# Reshaping a helical minibinder against a fungal AA1-like domain

The surface covered by this binder was a patchwork of strands and loops on an AA1-like domain-containing protein from Leotiomycetes. It offered exposed aromatic rings, a few acidic side chains and a glycine-rich stretch near the C-terminus. The 84-residue minibinder met it mainly through its first and third helices.

Target sequence: MRPNILLALLSSTSIATATTFTAFPTTLTCNLASGTATFTTSELESIASAGVKETPFEKSASNTGSGRCQKINLPYYSSDLGKGAGQLYFVYDSKAKNIEFCTADTPSLTGGYPDTCDF

Starting binder: MVEIEFSKKEKKFLRKEAKRFKKNGKKGFSGKEALAYLEFLRSASKDNEPAVLSDENRKLIKHILKRYAKALKSEELKEIAKKF

Here is the predicted structure of the unmutated complex.
């Protein structure tokens, strides 16, 4: 009649794992008509953590066809950076609870095409 | 290979896009992306002809169009991307 306390502790430990982040830059800087918009690692991680709860932008990052994440077979997300700065792109491994930074785009004033933010 | 039909209005938009891309260069594009996008714009701009793409290029161009539609808040690019 003793409940398996060891089993309960192992279950709690597994449930308590925190999300980890890979390749997020110290600073992300996006050039806008009004000046620059700058984001810290913590701000980007917060945006990405909320973003993985939404529908993926691509079913797999392999559908991007280029860039640093193009060989990663995981869901690919896009989230608004805010401040009119553009879009943050990342992948999520739900089994590992890991989010990996891919890139960020801003509306470009040069030629009217989106430009990559600096990181 | 995949064939995609574009309306006269869509072709007019894509011709403007091709001129804009050639004039302003390819900042924010990889060499692979720039080549594929330019080839697509050239193919899609031809009067009375469908655009013809490999399966690989269809996926790449769809992603490019979706990304730019989102970044530029462009309904025209969004609707074009849906044809892929």
């Amino acid at each position: 009649m003793r409940p398996n306390i060891l089993l309960a502790l192992l279950s709690s430990t597994s449930i308590a794992t925190a999300t980890t982040f890979t390749a997020f830059p110290t600073t992300l800087t996006c050039n806008l008509a009004s000046g620059t918009a700058t984001f810290t690692t913590s701000e980007l991680e917060s945006i990405a953590s909320a973003g993985v709860k939404e529908t993926p932008f691509e079913k797999s990052a392999s559908n991007t066809g280029s860039g640093r994440c193009q060989k990663i077979n995981l869901p690919y997300y896009s989230s608004d950076l805010g401040k009119g700065a553009g879009q943050l792109y990342f992948v999520y491994d739900s089994k590992a609870k890991n989010i990996e930074f891919c890139t960020a785009d801003t509306p470009s004033l040069t030629g009217g095409y989106p430009d990559t933010c600096d990181f | 290979m995949v064939e995609i039909e574009f309306s006269k209005k869509e072709k007019k938009f894509l011709r403007k896009e091709a001129k804009r891309f050639k004039k302003n260069g390819k900042k924010g594009f990889s060499g692979k992306e720039a080549l594929a996008y330019l080839e697509f714009l050239r193919s899609a701009s031809k009067d009375n002809e469908p655009a013809v793409l490999s399966d690989e290029n269809r996926k790449l161009i769809k992603h490019i169009l979706k990304r730019y539609a989102k970044a530029l808040k462009s309904e025209e690019l969004k609707e074009i991307a849906k044809k892929f």

The complexes were modelled rather than measured, so every structure and binding outcome here is a prediction. A script chose the replacements, all in the binder, and each round was built on the best design so far, called the current lead.

## Around the target's Tyr113

Round 1 made F29Q, in a binder loop where Phe29 had rested against the target's Tyr113. The variant was predicted to engage the target far more tightly than the starting design, and it became the current lead. Gln29 made no lasting target contact, but the binder's Arg20 gained a hydrogen bond to Tyr113, Asn24 settled against that ring, and Lys59 reached the target's Asn63. Binder Lys27 lost its salt bridge to Asp115, and Glu17 its backbone hydrogen bond to Tyr113. Removing the phenyl ring may have let helix 1 seat better around the tyrosine.

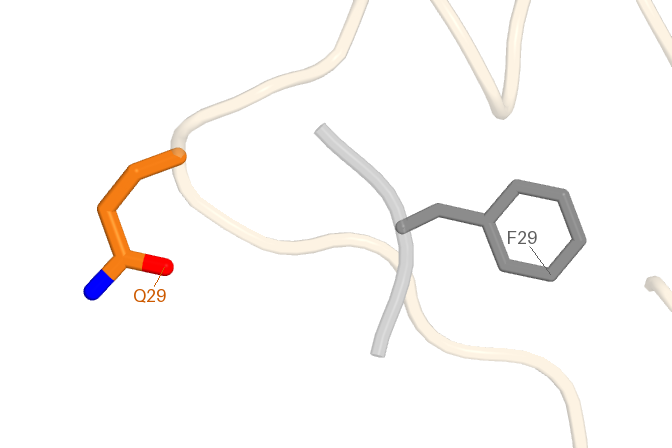
F29Q, with the old binder laid onto the new pose and no target residue near enough to draw; close-ups show old side chains in gray, new ones in orange and target residues in blue. Here and below, any dashes link polar atoms that lie close in one sampled model; some don't hold up in repeat predictions, and the text doesn't count them.

Round 2 tried Y68V in helix 3, where Tyr68 lay against the target's Tyr113 and Pro114. Swapping in valine left an about equally good binder in the prediction, and the lead stayed. Val68 touched only Tyr113, and the pose shifted. The binder's Glu17 and Arg20 lost their hydrogen bonds to Tyr113, while Arg20, Phe21 and Asn24 picked up the target's Gly112, which perhaps compensated.

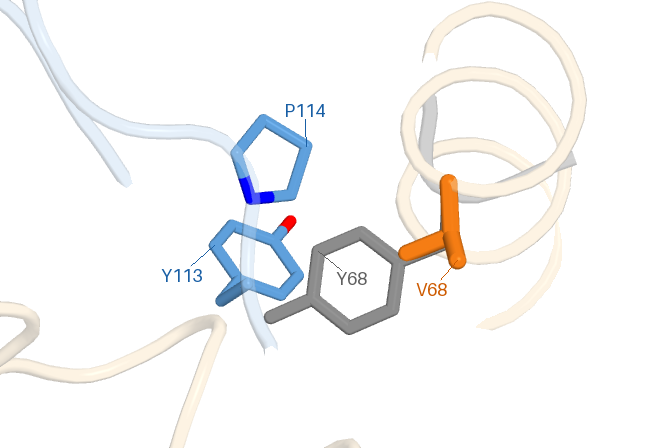
Y68V beside the target's Tyr113 and Pro114.

## Helix 3 and the surface from Phe57 to Pro114

Round 3 introduced K59Q at a lysine that leaned on the target's Asn63. Predicted affinity decreased sharply relative to the current lead. Gln59 still touched Asn63 and binder Arg20 gained a hydrogen bond to Gly111, but Lys32 lost its bond to the target's Gly65 backbone and Arg67 came off Phe57. The positive charge may have mattered on this acidic surface, though the local contacts did not explain so large a drop.

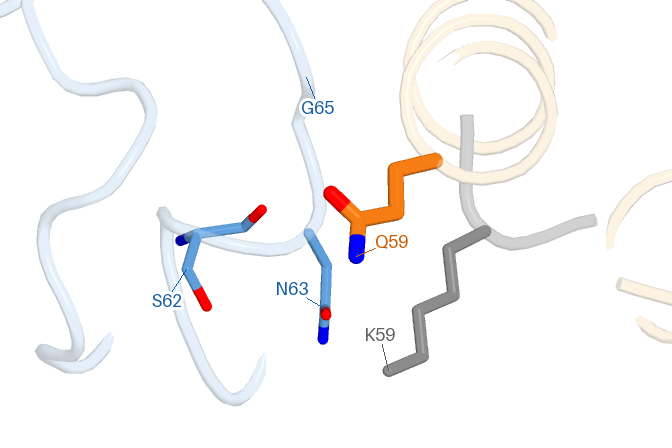
K59Q with the target's Ser62, Asn63 and Gly65.

Round 4 combined E33H/R67L/A71L. Binder Glu33, in helix 2, had only grazed the target's Ser66, Arg67 had lain on Phe57 and formed a salt bridge with Asp105, and Ala71 had touched Pro114. Computationally, the variant bound very unfavorably compared with the current lead. His33 hydrogen-bonded to Asp115 and Leu71 stayed on Pro114, while Leu67 sat against Asp105 with no charge to offer it. Covering a carboxylate with hydrocarbon is usually costly, making that a plausible cause, although no replacement was isolated.

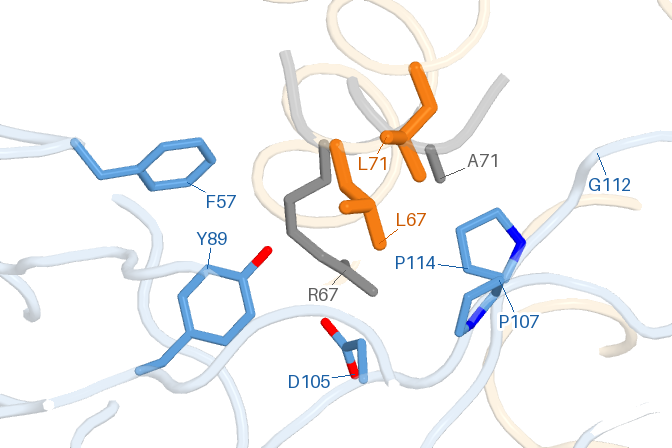
R67L/A71L among target residues including Phe57, Tyr89, Asp105 and Pro114.

Round 5 tested K66L. Binder Lys66 had rested on the target's Phe57, hydrogen-bonded to its backbone and paired with Glu58. For this variant, expected binding was much weaker than the current lead's. Leu66 kept only the nonpolar contact with Phe57, and the pose shifted, with binder Lys59 leaving Asn63 for Ser62, Thr64 and Gly65. Leucine could mimic lysine's hydrocarbon stem, but the site apparently needed the charged tip too.

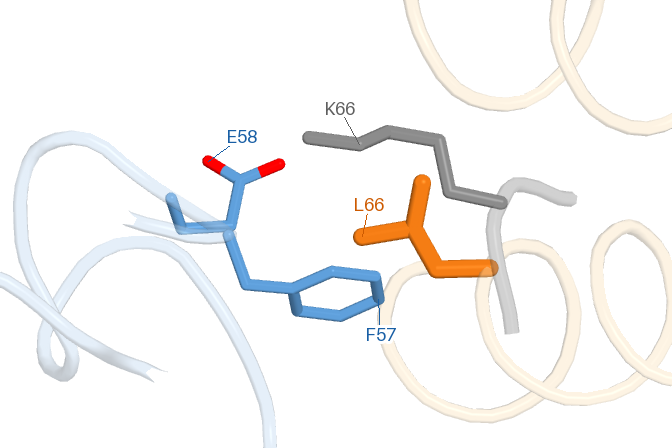
K66L next to the target's Phe57 and Glu58.

Round 6 made L72N, at a leucine that covered the target's Gly112 and Tyr113. Modelled binding by the variant trailed that of the current lead. Asn72 retained Gly112 but lost Tyr113, and a new hydrogen bond from binder Arg20 to the Gly111 backbone did not make up for it. A small polar amide was probably a poorer partner for the ring than leucine.

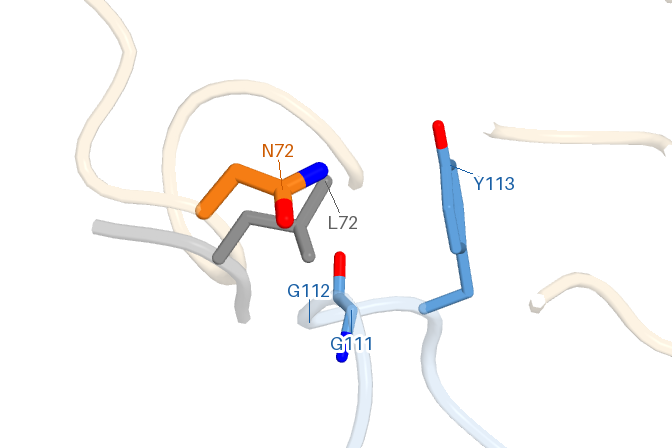
L72N with the target's Gly111, Gly112 and Tyr113.

Round 7 brought K62R/H63V/A71I. Binder Lys62 had no consistent partner, and Ala71 touched only the target's Pro114. His63 had contacted Phe57, Glu58, Asn63, Thr64 and Tyr76, with a hydrogen bond to Glu58. The binder bearing these replacements was predicted to engage the target more tightly than the current lead and took its place, carrying F29Q along.

Arg62 formed a salt bridge with Glu58, while the smaller Val63 kept Glu58, Asn63 and Thr64. Ile71 reached across Gly86, Asp105, Thr106, Pro107 and Pro114, and the binder's Arg67 and Lys70 added contacts with Tyr89 and Phe57, respectively. Both the new charge pair and the better-filled patch could have helped, but the credit could not be divided.

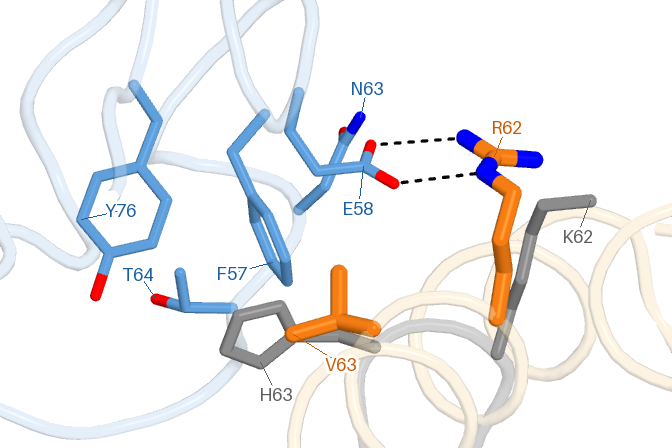
K62R/H63V near the target's Phe57, Glu58, Asn63, Thr64 and Tyr76.

Round 8 combined E17D/R62I/K66Q. Binder Glu17 had lain against and hydrogen-bonded to the target's Tyr113. Arg62 and Lys66 had both paired with Glu58, and Lys66 also held Phe57. Swapping these in left a much weaker predicted binder. The model could not place it reliably, so no new contacts could be read. Removing both positive partners of Glu58 was a likely problem, though the shorter acid at position 17 may have contributed.

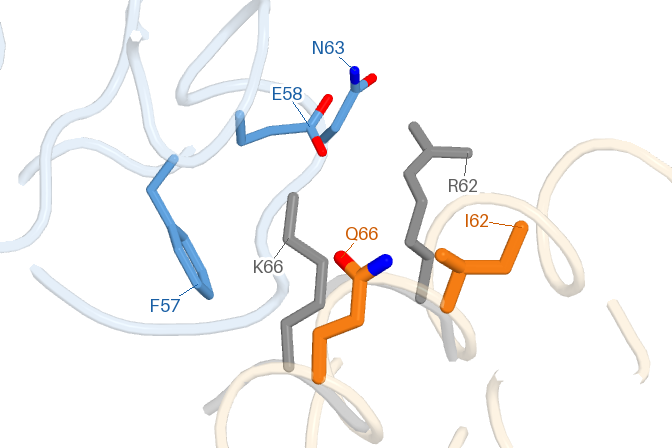
R62I/K66Q with the target's Phe57, Glu58 and Asn63.

## Helix 1, Tyr68 and the glycine-rich stretch

Round 9 tried N24Y in helix 1, where Asn24 touched the target's Gly111 and Tyr113. Computed affinity roughly matched that of the current lead, which was retained. Tyr24 kept those contacts and extended to Thr110. This edge of the interface seemed to have room for a ring without rewarding it.

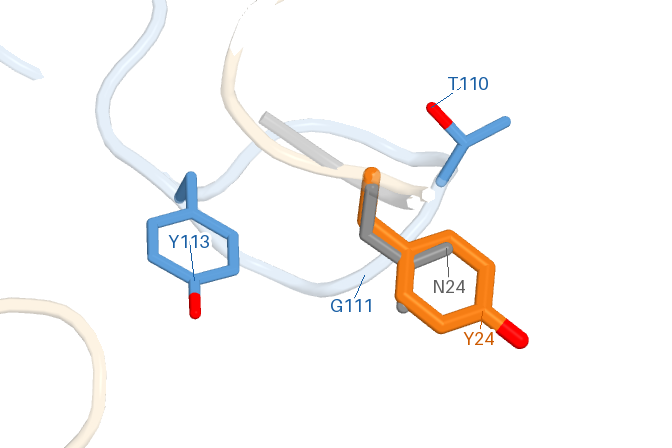
N24Y alongside the target's Thr110, Gly111 and Tyr113.

Round 10 made Y68F, removing the hydroxyl from the binder tyrosine that lay on the target's Tyr113 and Pro114. Computationally, this variant bound far less favorably than the current lead. Phe68 kept only Pro114, binder Glu17 lost Tyr113, and Asn24 lost Gly111, despite small gains elsewhere. Valine had been tolerated here in an earlier lead, so the hydroxyl was not simply indispensable. Phenylalanine may have disturbed the arrangement around Tyr113 without the compensating shift seen with valine.

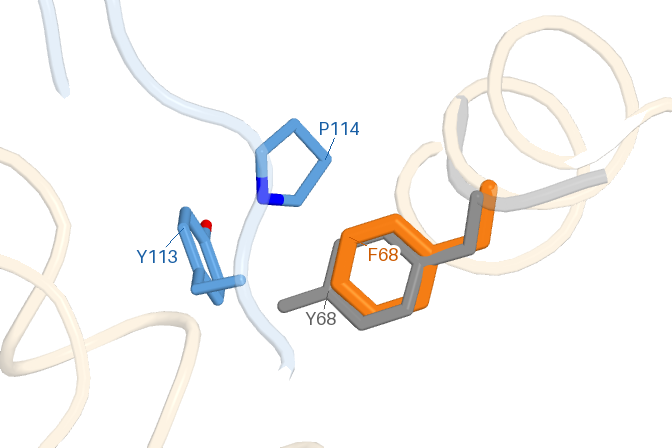
Y68F against the target's Tyr113 and Pro114.

Round 11 joined N24Y/V63S/Y68F. Binder Asn24 had touched the target's Gly111 and Tyr113, Val63 had covered Glu58, Asn63 and Thr64, and Tyr68 had met Tyr113 and Pro114. Binding was expected to be much weaker than the current lead's. Tyr24 again added Thr110, and Ser63 hydrogen-bonded to the Thr64 backbone but gave up Glu58 and Asn63. Y68F alone had caused a large drop, so serine's share was unclear. Phe68 did retain Tyr113 this time, suggesting that losing that contact was not the whole explanation in round 10.

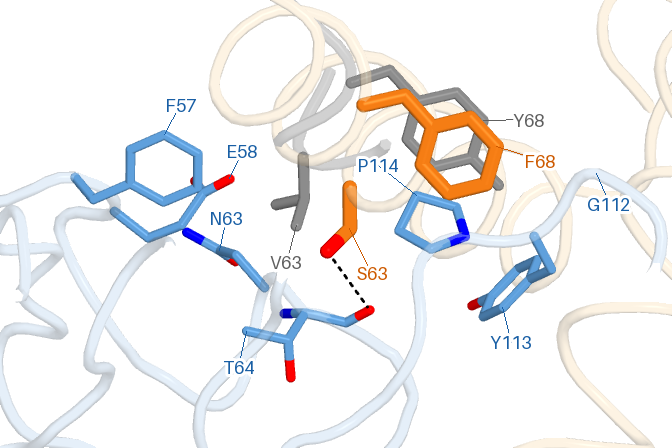
V63S/Y68F with target residues including Glu58, Asn63, Thr64, Tyr113 and Pro114.

Round 12 reversed a charge with K16E, at a helix 1 lysine with no regular target contact. Predicted binding resembled that of the current lead, and the replacement was not kept. Glu16 also stayed clear of the target, and the only gain was binder Asn24 touching Thr110. Charge seemed to matter little this far from a partner.

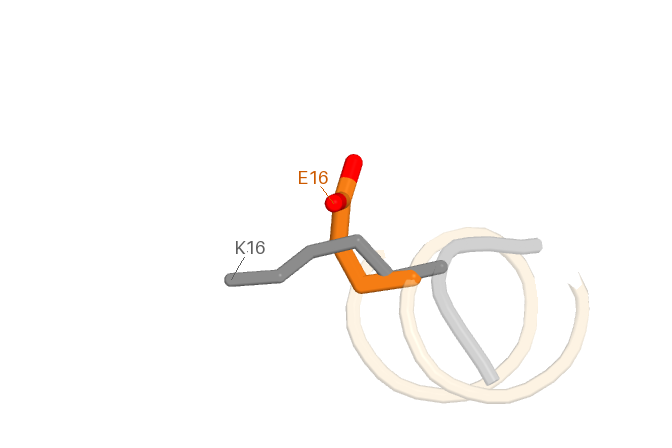
K16E, with no target residue close enough to draw.

## The strands under helix 3 and the rest of the binder

Round 13 tested R20Q/R67I/I71T. Binder Arg20 had rested on the target's Tyr113, and Arg67 on Phe57 and Tyr89 while pairing with Asp105. Ile71 had filled the patch around Pro107 and Pro114. The variant was predicted to engage the target far less tightly than the current lead. Gln20 and Ile67 kept the aromatic contacts, but the salt bridge vanished and Thr71 touched only Pro114. The missing charge, the emptier patch or both probably accounted for the decline.

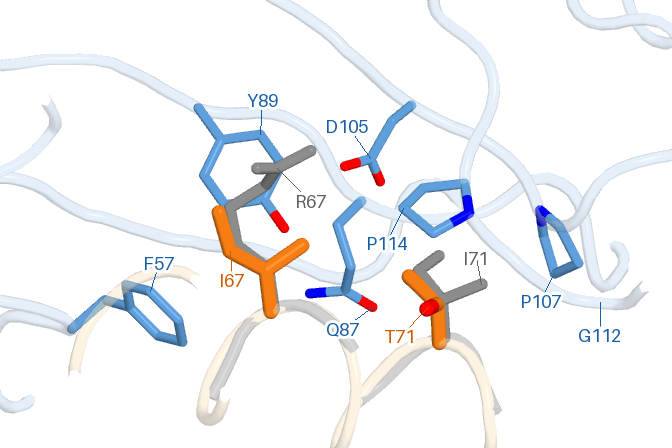
R67I/I71T among target residues including Phe57, Tyr89, Asp105, Pro107 and Pro114.

Round 14 made R62I/R67L/K70R. Binder Arg62 had paired with the target's Glu58, Arg67 had paired with Asp105 beside Phe57 and Tyr89, and Lys70 had lain along Phe57 and Gln87. Swapping in this set left a much weaker binder in the model. Arg70 added hydrogen bonds to Ser78 and Gln87, but Ile62 made no stable contact and Leu67 kept only the rings. Losing the salt bridges likely outweighed anything the new hydrogen bonds offered.

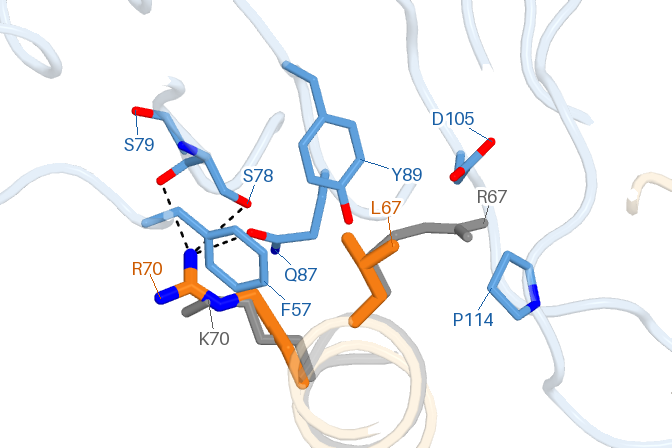
R67L/K70R with target residues including Phe57, Ser78, Gln87, Tyr89 and Asp105.

Round 15 combined E17M/Y68W/K70E. Binder Glu17 had hydrogen-bonded to the target's Tyr113, Tyr68 had touched Tyr113 and Pro114, and Lys70 had contacted Phe57 and Gln87. Predicted affinity fell steeply relative to the current lead. Trp68 and Glu70 preserved their predecessors' contacts, and Glu70 added a hydrogen bond to Ser78. However, Met17 merely brushed Gly112, binder Arg20 left Tyr113, and Phe21 lost its backbone hydrogen bond to it. A loosened grip on Tyr113 and an added negative charge near an acidic surface were both possible causes.

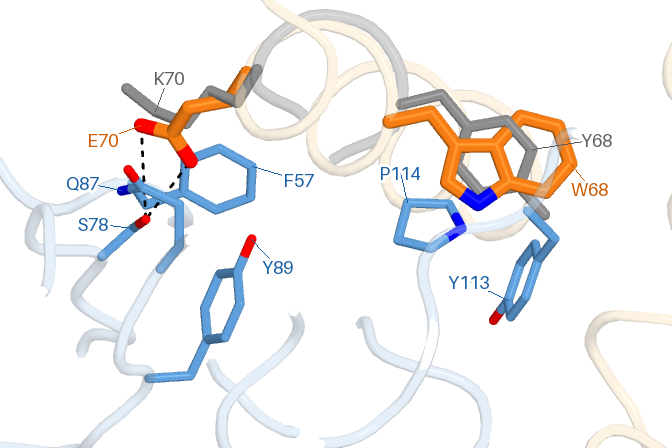
Y68W/K70E with target residues including Phe57, Ser78, Gln87, Tyr113 and Pro114.

Round 16 tried S43A at a helix 2 serine with no persistent target contact. Computationally, the variant bound comparably to the current lead, which remained in place. Ala43 made no lasting contact either, consistent with a position outside the interface.

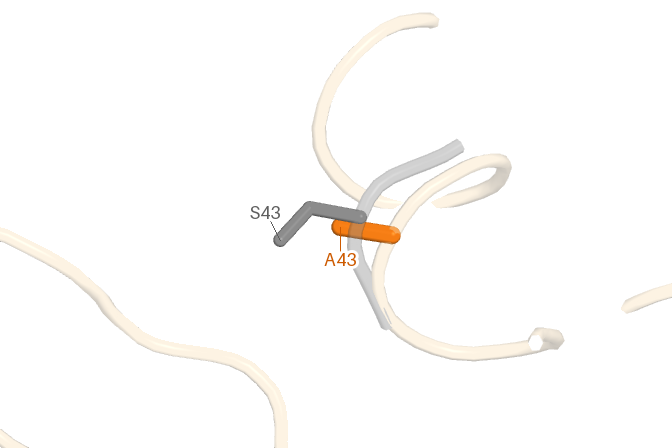
S43A, with no target residue near enough to show.

## The interface as a whole

The best design overall was the round 7 lead, F29Q/K62R/H63V/A71I. It had a confidently modelled interface and was predicted to bind far better than the starting binder.

Final binder: MVEIEFSKKEKKFLRKEAKRFKKNGKKGQSGKEALAYLEFLRSASKDNEPAVLSDENRKLIRVILKRYAKILKSEELKEIAKKF

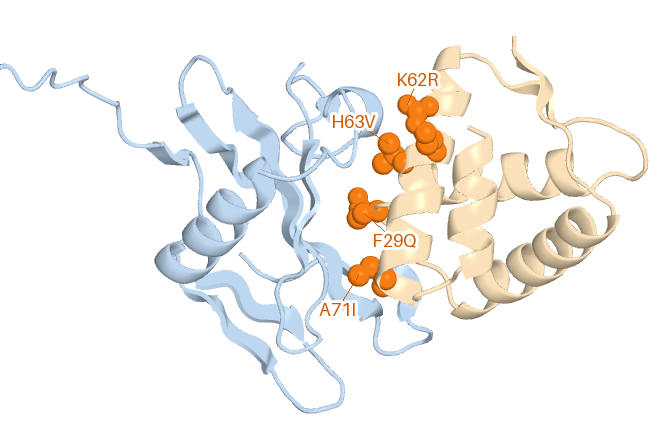
The final complex, with the target in pale blue, the binder in pale orange and side chains that differ from the start as orange spheres.

The predictions favored long, positive side chains along helix 3. Binder Lys66 served both the target's Phe57 and Glu58, Arg62 also paired with Glu58, and Arg67 paired with Asp105 while lying on Phe57 and Tyr89. Lys59 sat by Asn63, and Lys70 by Phe57 and Gln87. The evidence was most direct for Lys59 and Lys66, since the others changed only in combinations.

They also favored a close fit around the target's Tyr113, supplied by binder Glu17 with its hydrogen bond, Arg20, Phe21, Asn24, Tyr68 and a nonpolar Leu72. Glutamine did much better than phenylalanine at position 29. Branched hydrophobic side chains appeared to suit positions 63 and 71, by the target's Thr64 and Pro107 respectively, though neither was tested alone. Binder positions 16, 24 and 43 tolerated the single replacements tried.

The changes the predictions argued against were removing helix 3's positive charges at the interface, putting a small polar residue at position 72, and treating phenylalanine as a safe substitute for Tyr68.